The target is a macroglobulin domain-containing protein from a Chloroflexota bacterium.

Target sequence: MGVHLVPVNVQPGQPYWKLVEARWNDEREAQGKHHIYVKVLDENGNPLSGQRVVFAWANGQDVKTTREARPSEYPVAFPMYAVLGSYSVYIEGLPSDKIMGLGLGDIERPNYTIHTCFYLTFQKMVK

Starting minibinder sequence: SNEEIEEQMDILDDIMQKILKVIEILKEGEEEGVEGLAEIIEILEEIVSYLQNAYVELDRLLQ

The predicted pose of the binder on its target:
């Protein structure tokens, strides 16, 4: 699977966004959804609104801003139309971990019509 | 209106899904030994990528 983490390098005391959860739902679990879902937390695990989530692919990018949300909610959703290898996600504003290579399909069955989902949680950390 | 923009986004989604189905049919042809399909697939993948850009621009118009 081409999905991989590019961890950010920061100095002690420097705040940054750390990817603390990356979960994938296969076709059965996704029930027709084909999205990357994202939430962003403060240092204490409380949801943060107003955070700019960047989704990037070969010919474009989109920035979606988190709304007020409960801790279990993913307030940002981005639909995928390209296969594994296509999308990257990171948080704007501070140095951020980046997850790369997201996309549609399953390693065992690469297919543009297989709908799967990703669930990502970024959390503010101080090294 | 937001309803009209959302309808346009639904149309773009439908178009992209149909193109993705065509890509899968062409990939089946490659597995069966049909030559020349890789270039067509690359073109269709690029078209979908640009359609997603349009989808994003419509989404940005929603308030």
């Amino acid at each position: 699977m081409g999905v991989h983490l590019v961890p950010v390098n920061v100095q002690p005391g420097q705040p940054y966004w750390k990817l603390v959860e990356a979960r994938w739902n296969d076709e059965r679990e996704a029930q027709g959804k084909h999205h990357i879902y994202v939430k962003v937390l403060d240092e204490n695990g409380n949801p943060l609104s107003g955070q700019r989530v960047v989704f990037a692919w070969a010919n474009g990018q989109d920035v979606k801003t988190t709304r007020e949300a409960r801790p279990s909610e993913y307030p940002v959703a981005f639909p995928m139309y390209a296969v594994l290898g296509s999308y990257s996600v990171y948080i704007e504003g501070l140095p951020s971990d980046k997850i790369m290579g997201l996309g549609l399909g399953d390693i065992e069955r690469p297919n543009y019509t297989i709908h799967t989902c990703f669930y990502l949680t970024f959390q503010k950390m101080v090294k | 209106s937001n309803e009209e923009i959302e309808e346009q986004m639904d149309i773009l989604d439908d178009i992209m899904q149909k193109i993705l189905k065509v890509i899968e049919i062409l990939k089946e042809g490659e597995e069966e030994g049909v030559e020349g399909l890789a270039e067509i697939i690359e073109i269709l993948e690029e078209i979908v990528s640009y359609l997603q850009n349009a989808y994003v621009e419509l989404d940005r118009l929603l308030q």

All structures and binding outcomes described here are computed predictions, not laboratory measurements.

The first round makes the mutation E24→Q in helix 1 of the binder, and computed binding goes up. Glutamine keeps the hydrogen bond to the backbone of target Y112 and still rests against Y112 and T113, but gives up glutamate's hydrogen bond to target N111. Binder K27 also settles against Y112. This loop seems to prefer a neutral amide to a carboxylate of similar shape, and the Q24 design becomes the current lead.

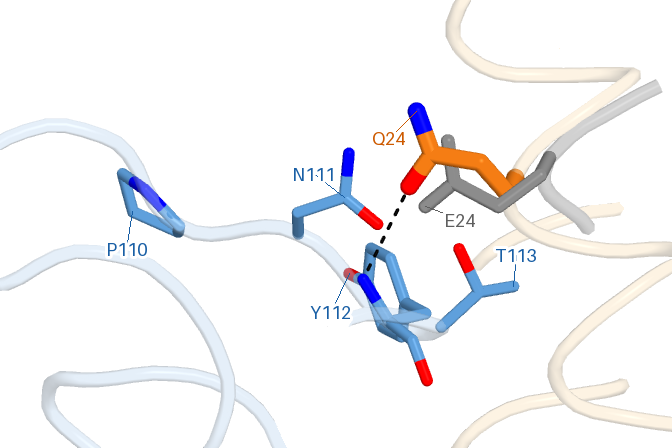
Binder mutation E24→Q, with the old side chain in gray, the new one in orange, and target P110, N111, Y112 and T113 in blue. Throughout, dashed lines are the polar contacts of just the one model drawn; the text counts only contacts that most of the models share.

Pairing D13→E with K21→I, both in helix 1, brings a predicted loss. Binder E13 lies against target Y81 and hydrogen-bonds to it as aspartate does, whereas I21 only grazes target T113, where lysine makes firmer contact. Elsewhere, binder Q17, Q24 and Y55 lose contacts with target H115, Y112 and P79, respectively. The cost cannot be assigned to either mutation alone, and both are dropped.

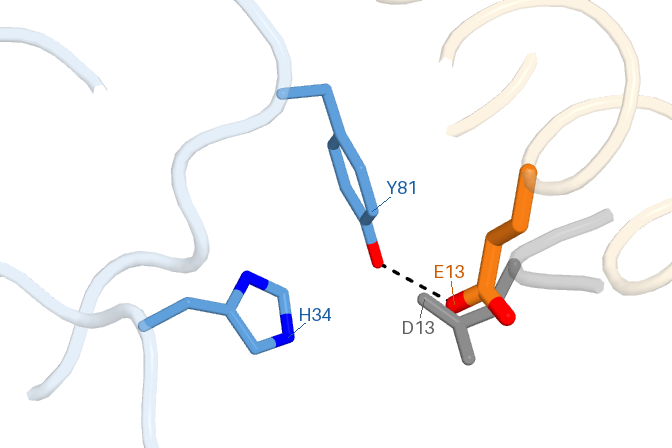
Binder mutation D13→E beside target H34 and Y81.

With I23→L in helix 1, computed binding goes up. Both isomers lean on target Y112, but with leucine in place, binder L20 also reaches target L104. Moving the side chain's branch away from the backbone generally suits a helix, and here it may let neighboring residues fit the target's loops more closely. L23 joins Q24 in the current lead.

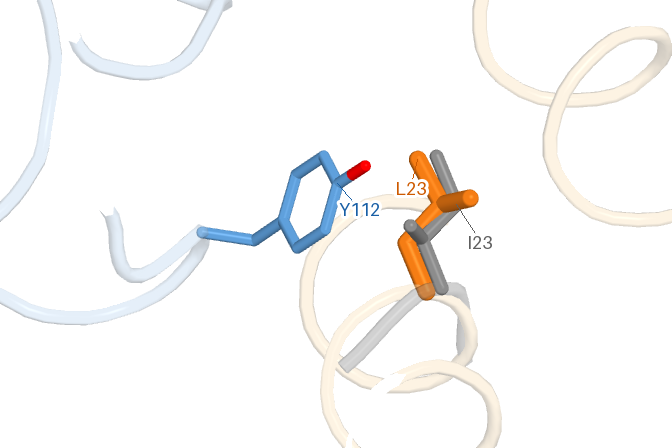
Binder mutation I23→L next to target Y112.

The next round tries Y50→R in helix 2, and computed binding is essentially unchanged. Neither side chain makes lasting contact with the target, which probably explains why an aromatic ring can be exchanged for a positive charge to so little effect. The current lead keeps Y50.

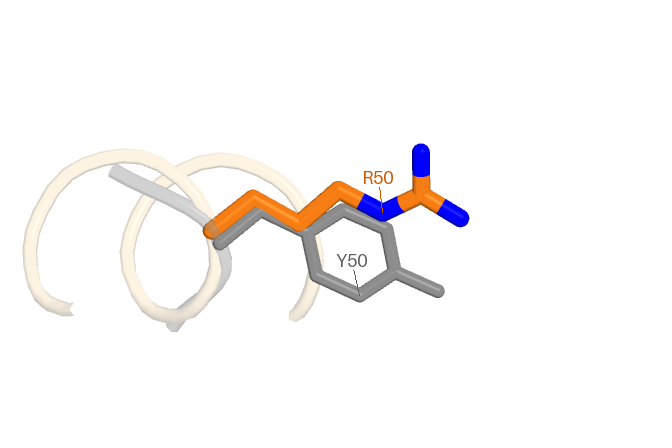
Binder mutation Y50→R, with no target residue near enough to be drawn.

I41→S, also in helix 2, gives a predicted loss and is set aside. Isoleucine only brushes target Y112, and serine has no stable target contact. The effects reach further, however: binder L20 leaves target L104, and binder R60 loses its salt bridge to target D62. A hydrophobic residue at position 41 may help hold the helices in their binding arrangement, a job for which small, polar serine is poorly suited.

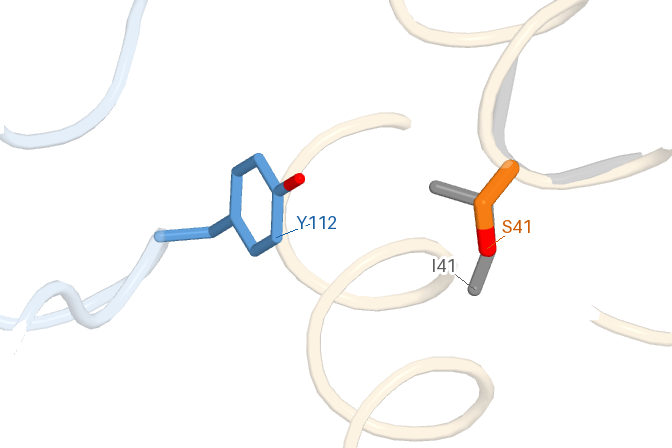
Binder mutation I41→S near target Y112.

M16→V in helix 1 and N53→V in helix 2 together send computed binding sharply down. Binder V16 still meets target Y81, as methionine does. V53 cannot reproduce asparagine's side-chain hydrogen bond to the backbone of target N59, and only skims that residue and target W57. Binder L20 and Q24 also lose their packing against target L104 and Y112, respectively. The missing bond and valine's modest helix propensity could both contribute. Neither mutation is kept.

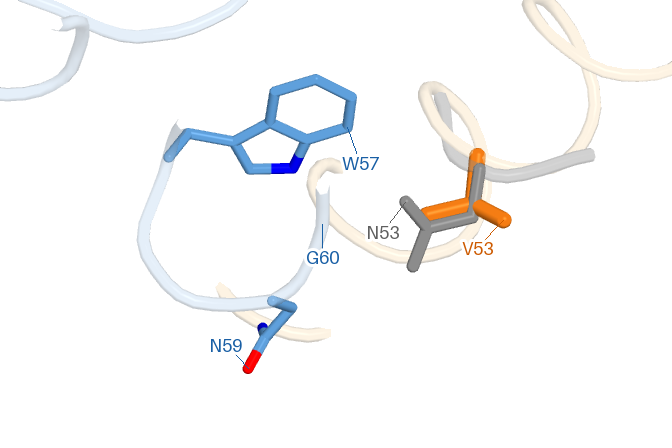
Binder mutation N53→V with target W57, N59 and G60.

Combining K21→D and E28→D in helix 1 yields no clear predicted gain or loss. The short aspartate at binder position 21 retains only a trace of lysine's contact with target T113, while position 28 has no steady partner before or after. Close contact between K21 and T113 therefore looks dispensable. The current lead stays as it is.

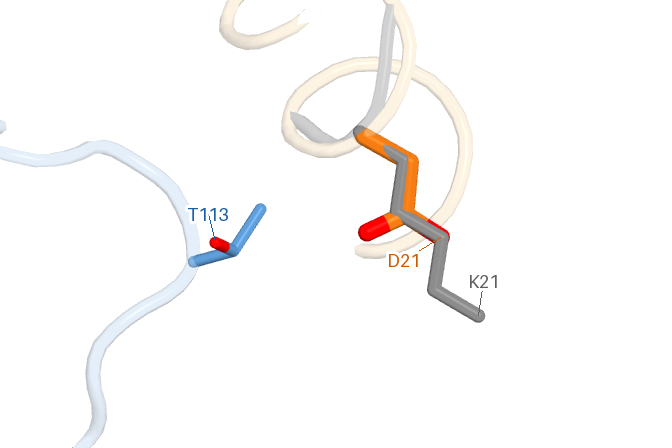
Binder mutation K21→D beside target T113.

When L20→Y in helix 1 accompanies E46→T in helix 2, the result is a large predicted loss. Tyrosine keeps leucine's contacts with target Y81, L104 and Y112 and extends to target H115, forming a hydrogen bond. Binder Q17 loses its own bond to H115, however, and binder Q24 and E45 stop packing against Y112, although binder V56 gains contact with target W57. Position 46 has no lasting target contact in either form, so crowding by the ring is the likelier cause, though this pair cannot prove it. Both mutations are discarded.

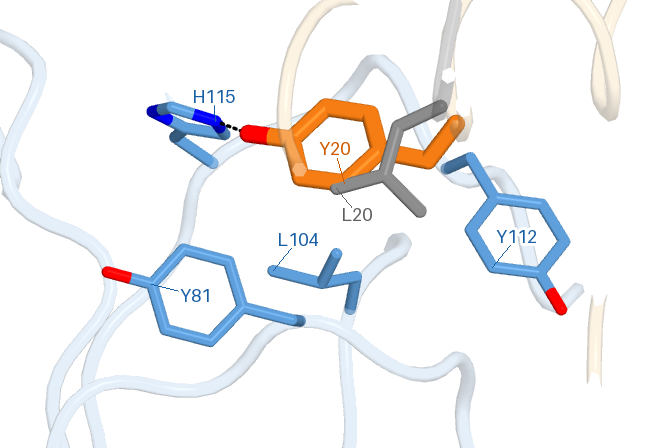
Binder mutation L20→Y among target Y81, L104, Y112 and H115.

L20→N in helix 1, together with R60→H in helix 2, produces a predicted gain. Asparagine gives up leucine's packing against target Y81 and L104, stays against Y112, and forms a hydrogen bond to the backbone of Y81. At binder position 60, a hydrogen bond to target D62 replaces arginine's salt bridge to that residue and its bond to the backbone of target Q61. Satisfying a backbone group with a short amide is a plausible source of the gain, but neither mutation is tested alone. Both enter the current lead.

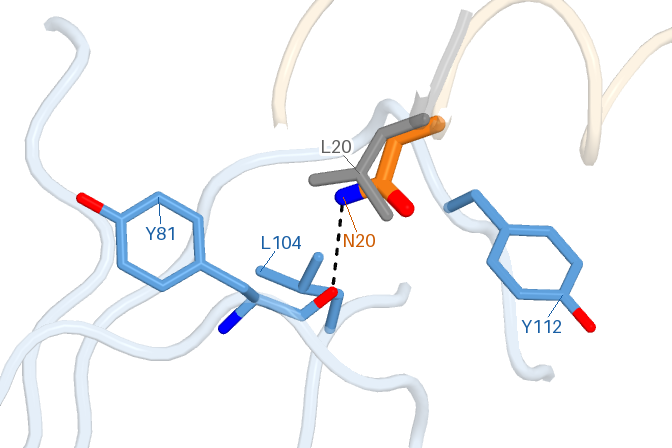
Binder mutation L20→N with target Y81, L104 and Y112.

Next comes N20→R, and computed binding goes down steeply. Arginine spreads across target Y81, L104 and Y112 and hydrogen-bonds to H115 and the Y112 backbone, while binder N53 gains a bond to target W57. In exchange, the bond to the Y81 backbone disappears, binder Q17 loses target H115, and binder Y55 lifts off target P79. The new contacts apparently do not make up for those they displace, so N20 stays.

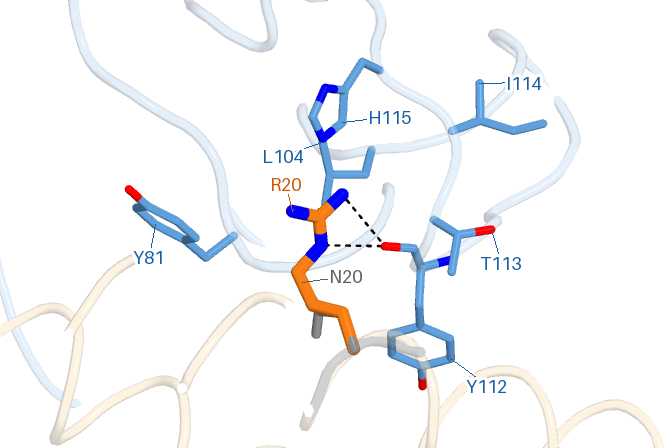
Binder mutation N20→R amid target Y81, L104, Y112, T113, I114 and H115.

At the same position, N20→K carries a large predicted loss and is not retained. Lysine also lies along target Y81, L104 and Y112 and bonds to H115, without asparagine's link to the Y81 backbone. Binder Q17 picks up a hydrogen bond to target H34, but binder Q24, V48 and Q52 lose packing against target Y112, Y81 and Y87, respectively. A long, positive side chain here seems to disturb the seating of both helices.

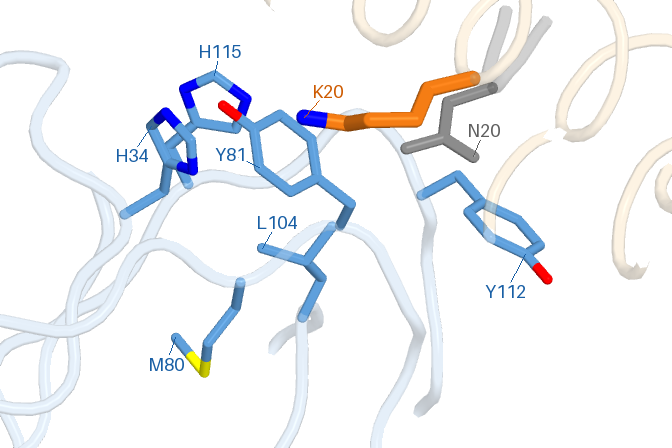
Binder mutation N20→K with target H34, M80, Y81, L104, Y112 and H115.

In helix 2, S49→Y leaves computed binding about level. Serine's hydrogen bond to target W57 gives way to a ring that covers target W57, A58 and A82 and bonds to S86. Binder N53 also gains hydrogen bonds to target W57 and N59. The contacts do not explain why this broader footprint brings no benefit. S49 remains in the current lead.

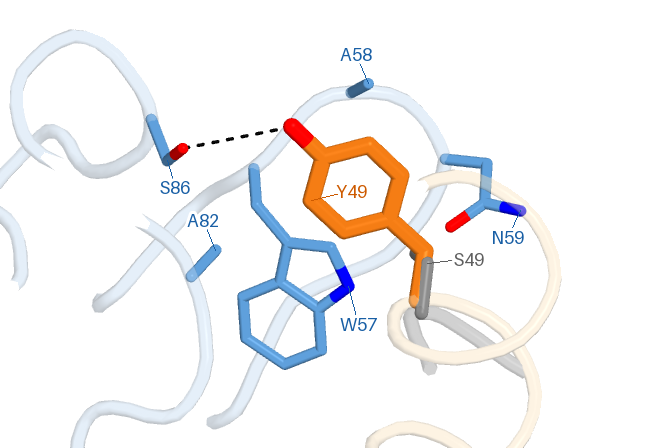
Binder mutation S49→Y alongside target W57, A58, N59, A82 and S86.

After E46→D and Y55→H, both in helix 2, computed binding hardly moves. Either acid at binder position 46 makes only glancing contact with target N59. Histidine at position 55 sits loosely by target P79 and Y81, whereas tyrosine rests on P79, suggesting that a snug fit against this proline is not essential. The pair is not carried forward.

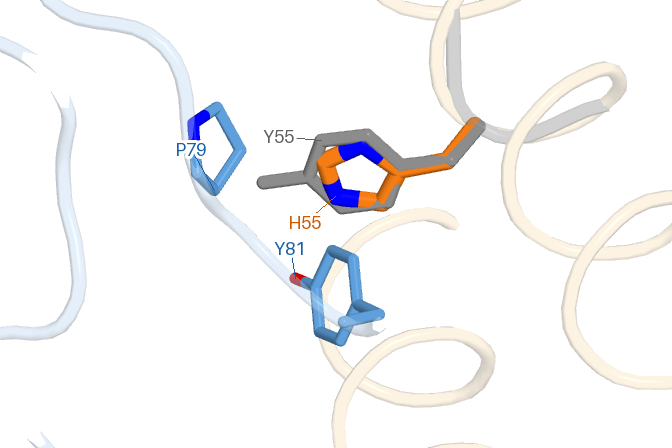
Binder mutation Y55→H near target P79 and Y81.

Y55→F on its own makes no appreciable difference to computed binding. Phenylalanine lies against target P79 just as tyrosine does, in a familiar pairing of aromatic ring and proline. The hydroxyl group appears to add little, and the current lead keeps Y55.

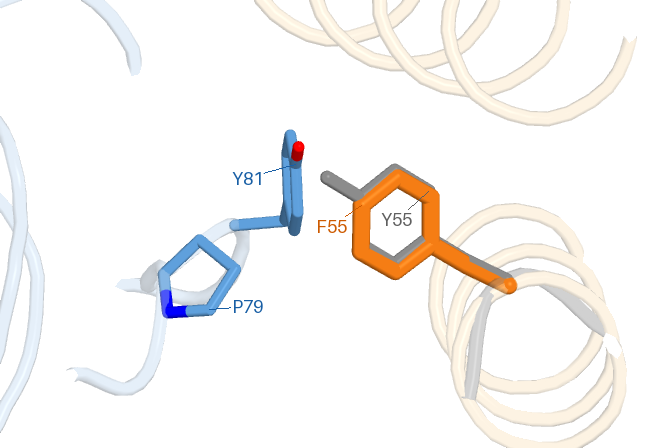
Binder mutation Y55→F beside target P79 and Y81.

Back in helix 1, N20→E drives computed binding far down. Glutamate touches target Y81 and Y112 but lacks the bond to the Y81 backbone. Binder Q17 also loses its bond to target H115, and binder Q24 its packing against Y112. A carboxylate cannot donate a hydrogen bond and is costly to remove from water. With both signs of charge now faring badly, the site appears to favor a compact, neutral residue, and N20 is retained.

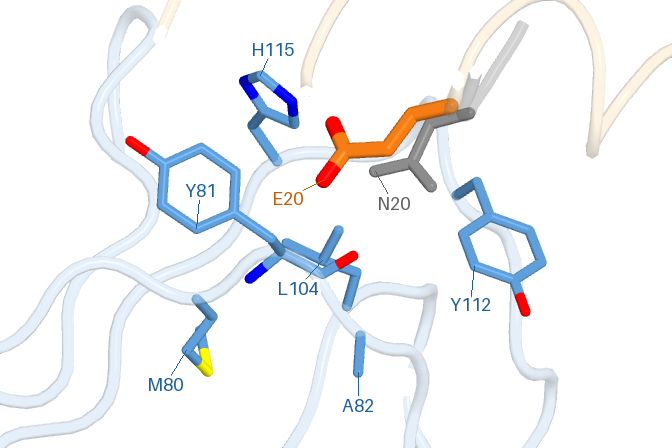
Binder mutation N20→E among target M80, Y81, A82, L104, Y112 and H115.

With Q52→H in helix 2, computed binding holds roughly steady. Histidine preserves glutamine's hydrogen bond to the backbone of target P79 and its place among target W57, Y81 and Y87. It trades the hydrogen bond to Y87 for contact with target F78. The shared backbone bond and aromatic surroundings may be what make the two residues interchangeable. Q52 stays.

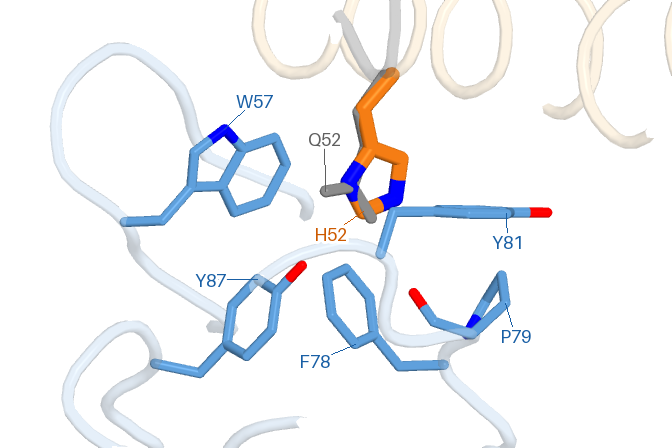
Binder mutation Q52→H with target W57, F78, P79, Y81 and Y87.

V56→N, one turn further along helix 2, brings little predicted change and is not adopted. Both side chains sit against target D62. Binder V48 and Q52 lose packing against target Y81 and Y87, respectively, while binder D59 is no longer close to the like-charged D62. Looser packing and reduced repulsion may roughly cancel.

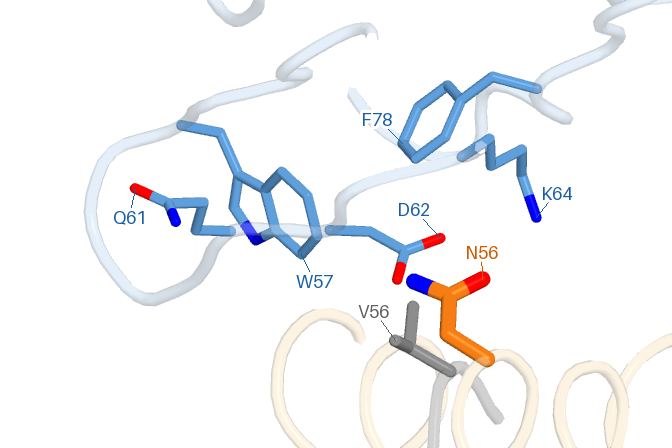
Binder mutation V56→N near target W57, Q61, D62, K64 and F78.

The best design overall carries L20→N, I23→L, E24→Q and R60→H. It shows a large predicted gain over the starting design, and its interface is modelled with confidence.

Final sequence: SNEEIEEQMDILDDIMQKINKVLQILKEGEEEGVEGLAEIIEILEEIVSYLQNAYVELDHLLQ

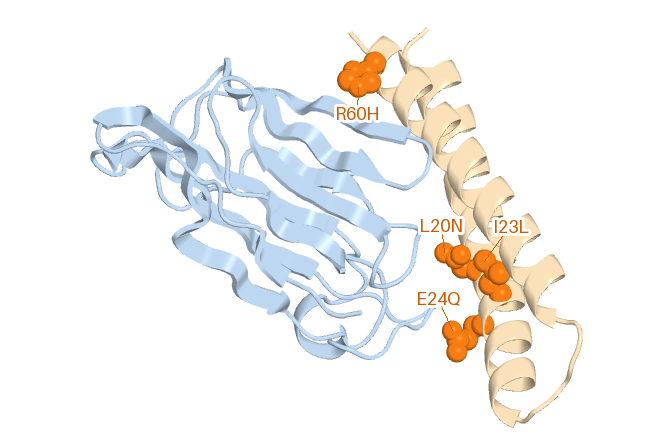
The whole final complex, with the target in pale blue, the binder in pale orange, and side chains that differ from the start as orange spheres.

The predictions favor a binder that gathers around two loop tyrosines of the target, Y81 and Y112. Binder D13, M16, V48 and Q52 meet Y81, while L23, Q24, K27 and E45 meet Y112, with leucine preferred to isoleucine at 23 and glutamine to glutamate at 24. Binder position 20 spans both tyrosines and appears to need a compact, uncharged side chain. Asparagine, bonded to the target's backbone and introduced together with H60, fares best. Nearby, the hydrogen bond from binder Q17 to target H115 seems worth preserving, since it vanishes in several predicted losses.

Along helix 2, the favored design offers polar side chains at 52 and 53 to the backbones of target P79 and N59, and pairs binder D59 and H60 with target K64 and D62, respectively. Binder positions 49, 50, 52, 55 and 56 tolerate the replacements tried without benefiting from them. The predictions argue against long, charged residues at 20, probably against a bulky ring there too, and against serine at 41 or paired valines at 16 and 53. On this target, they favor a close fit that leaves neighboring contacts intact over a larger side chain that simply touches more.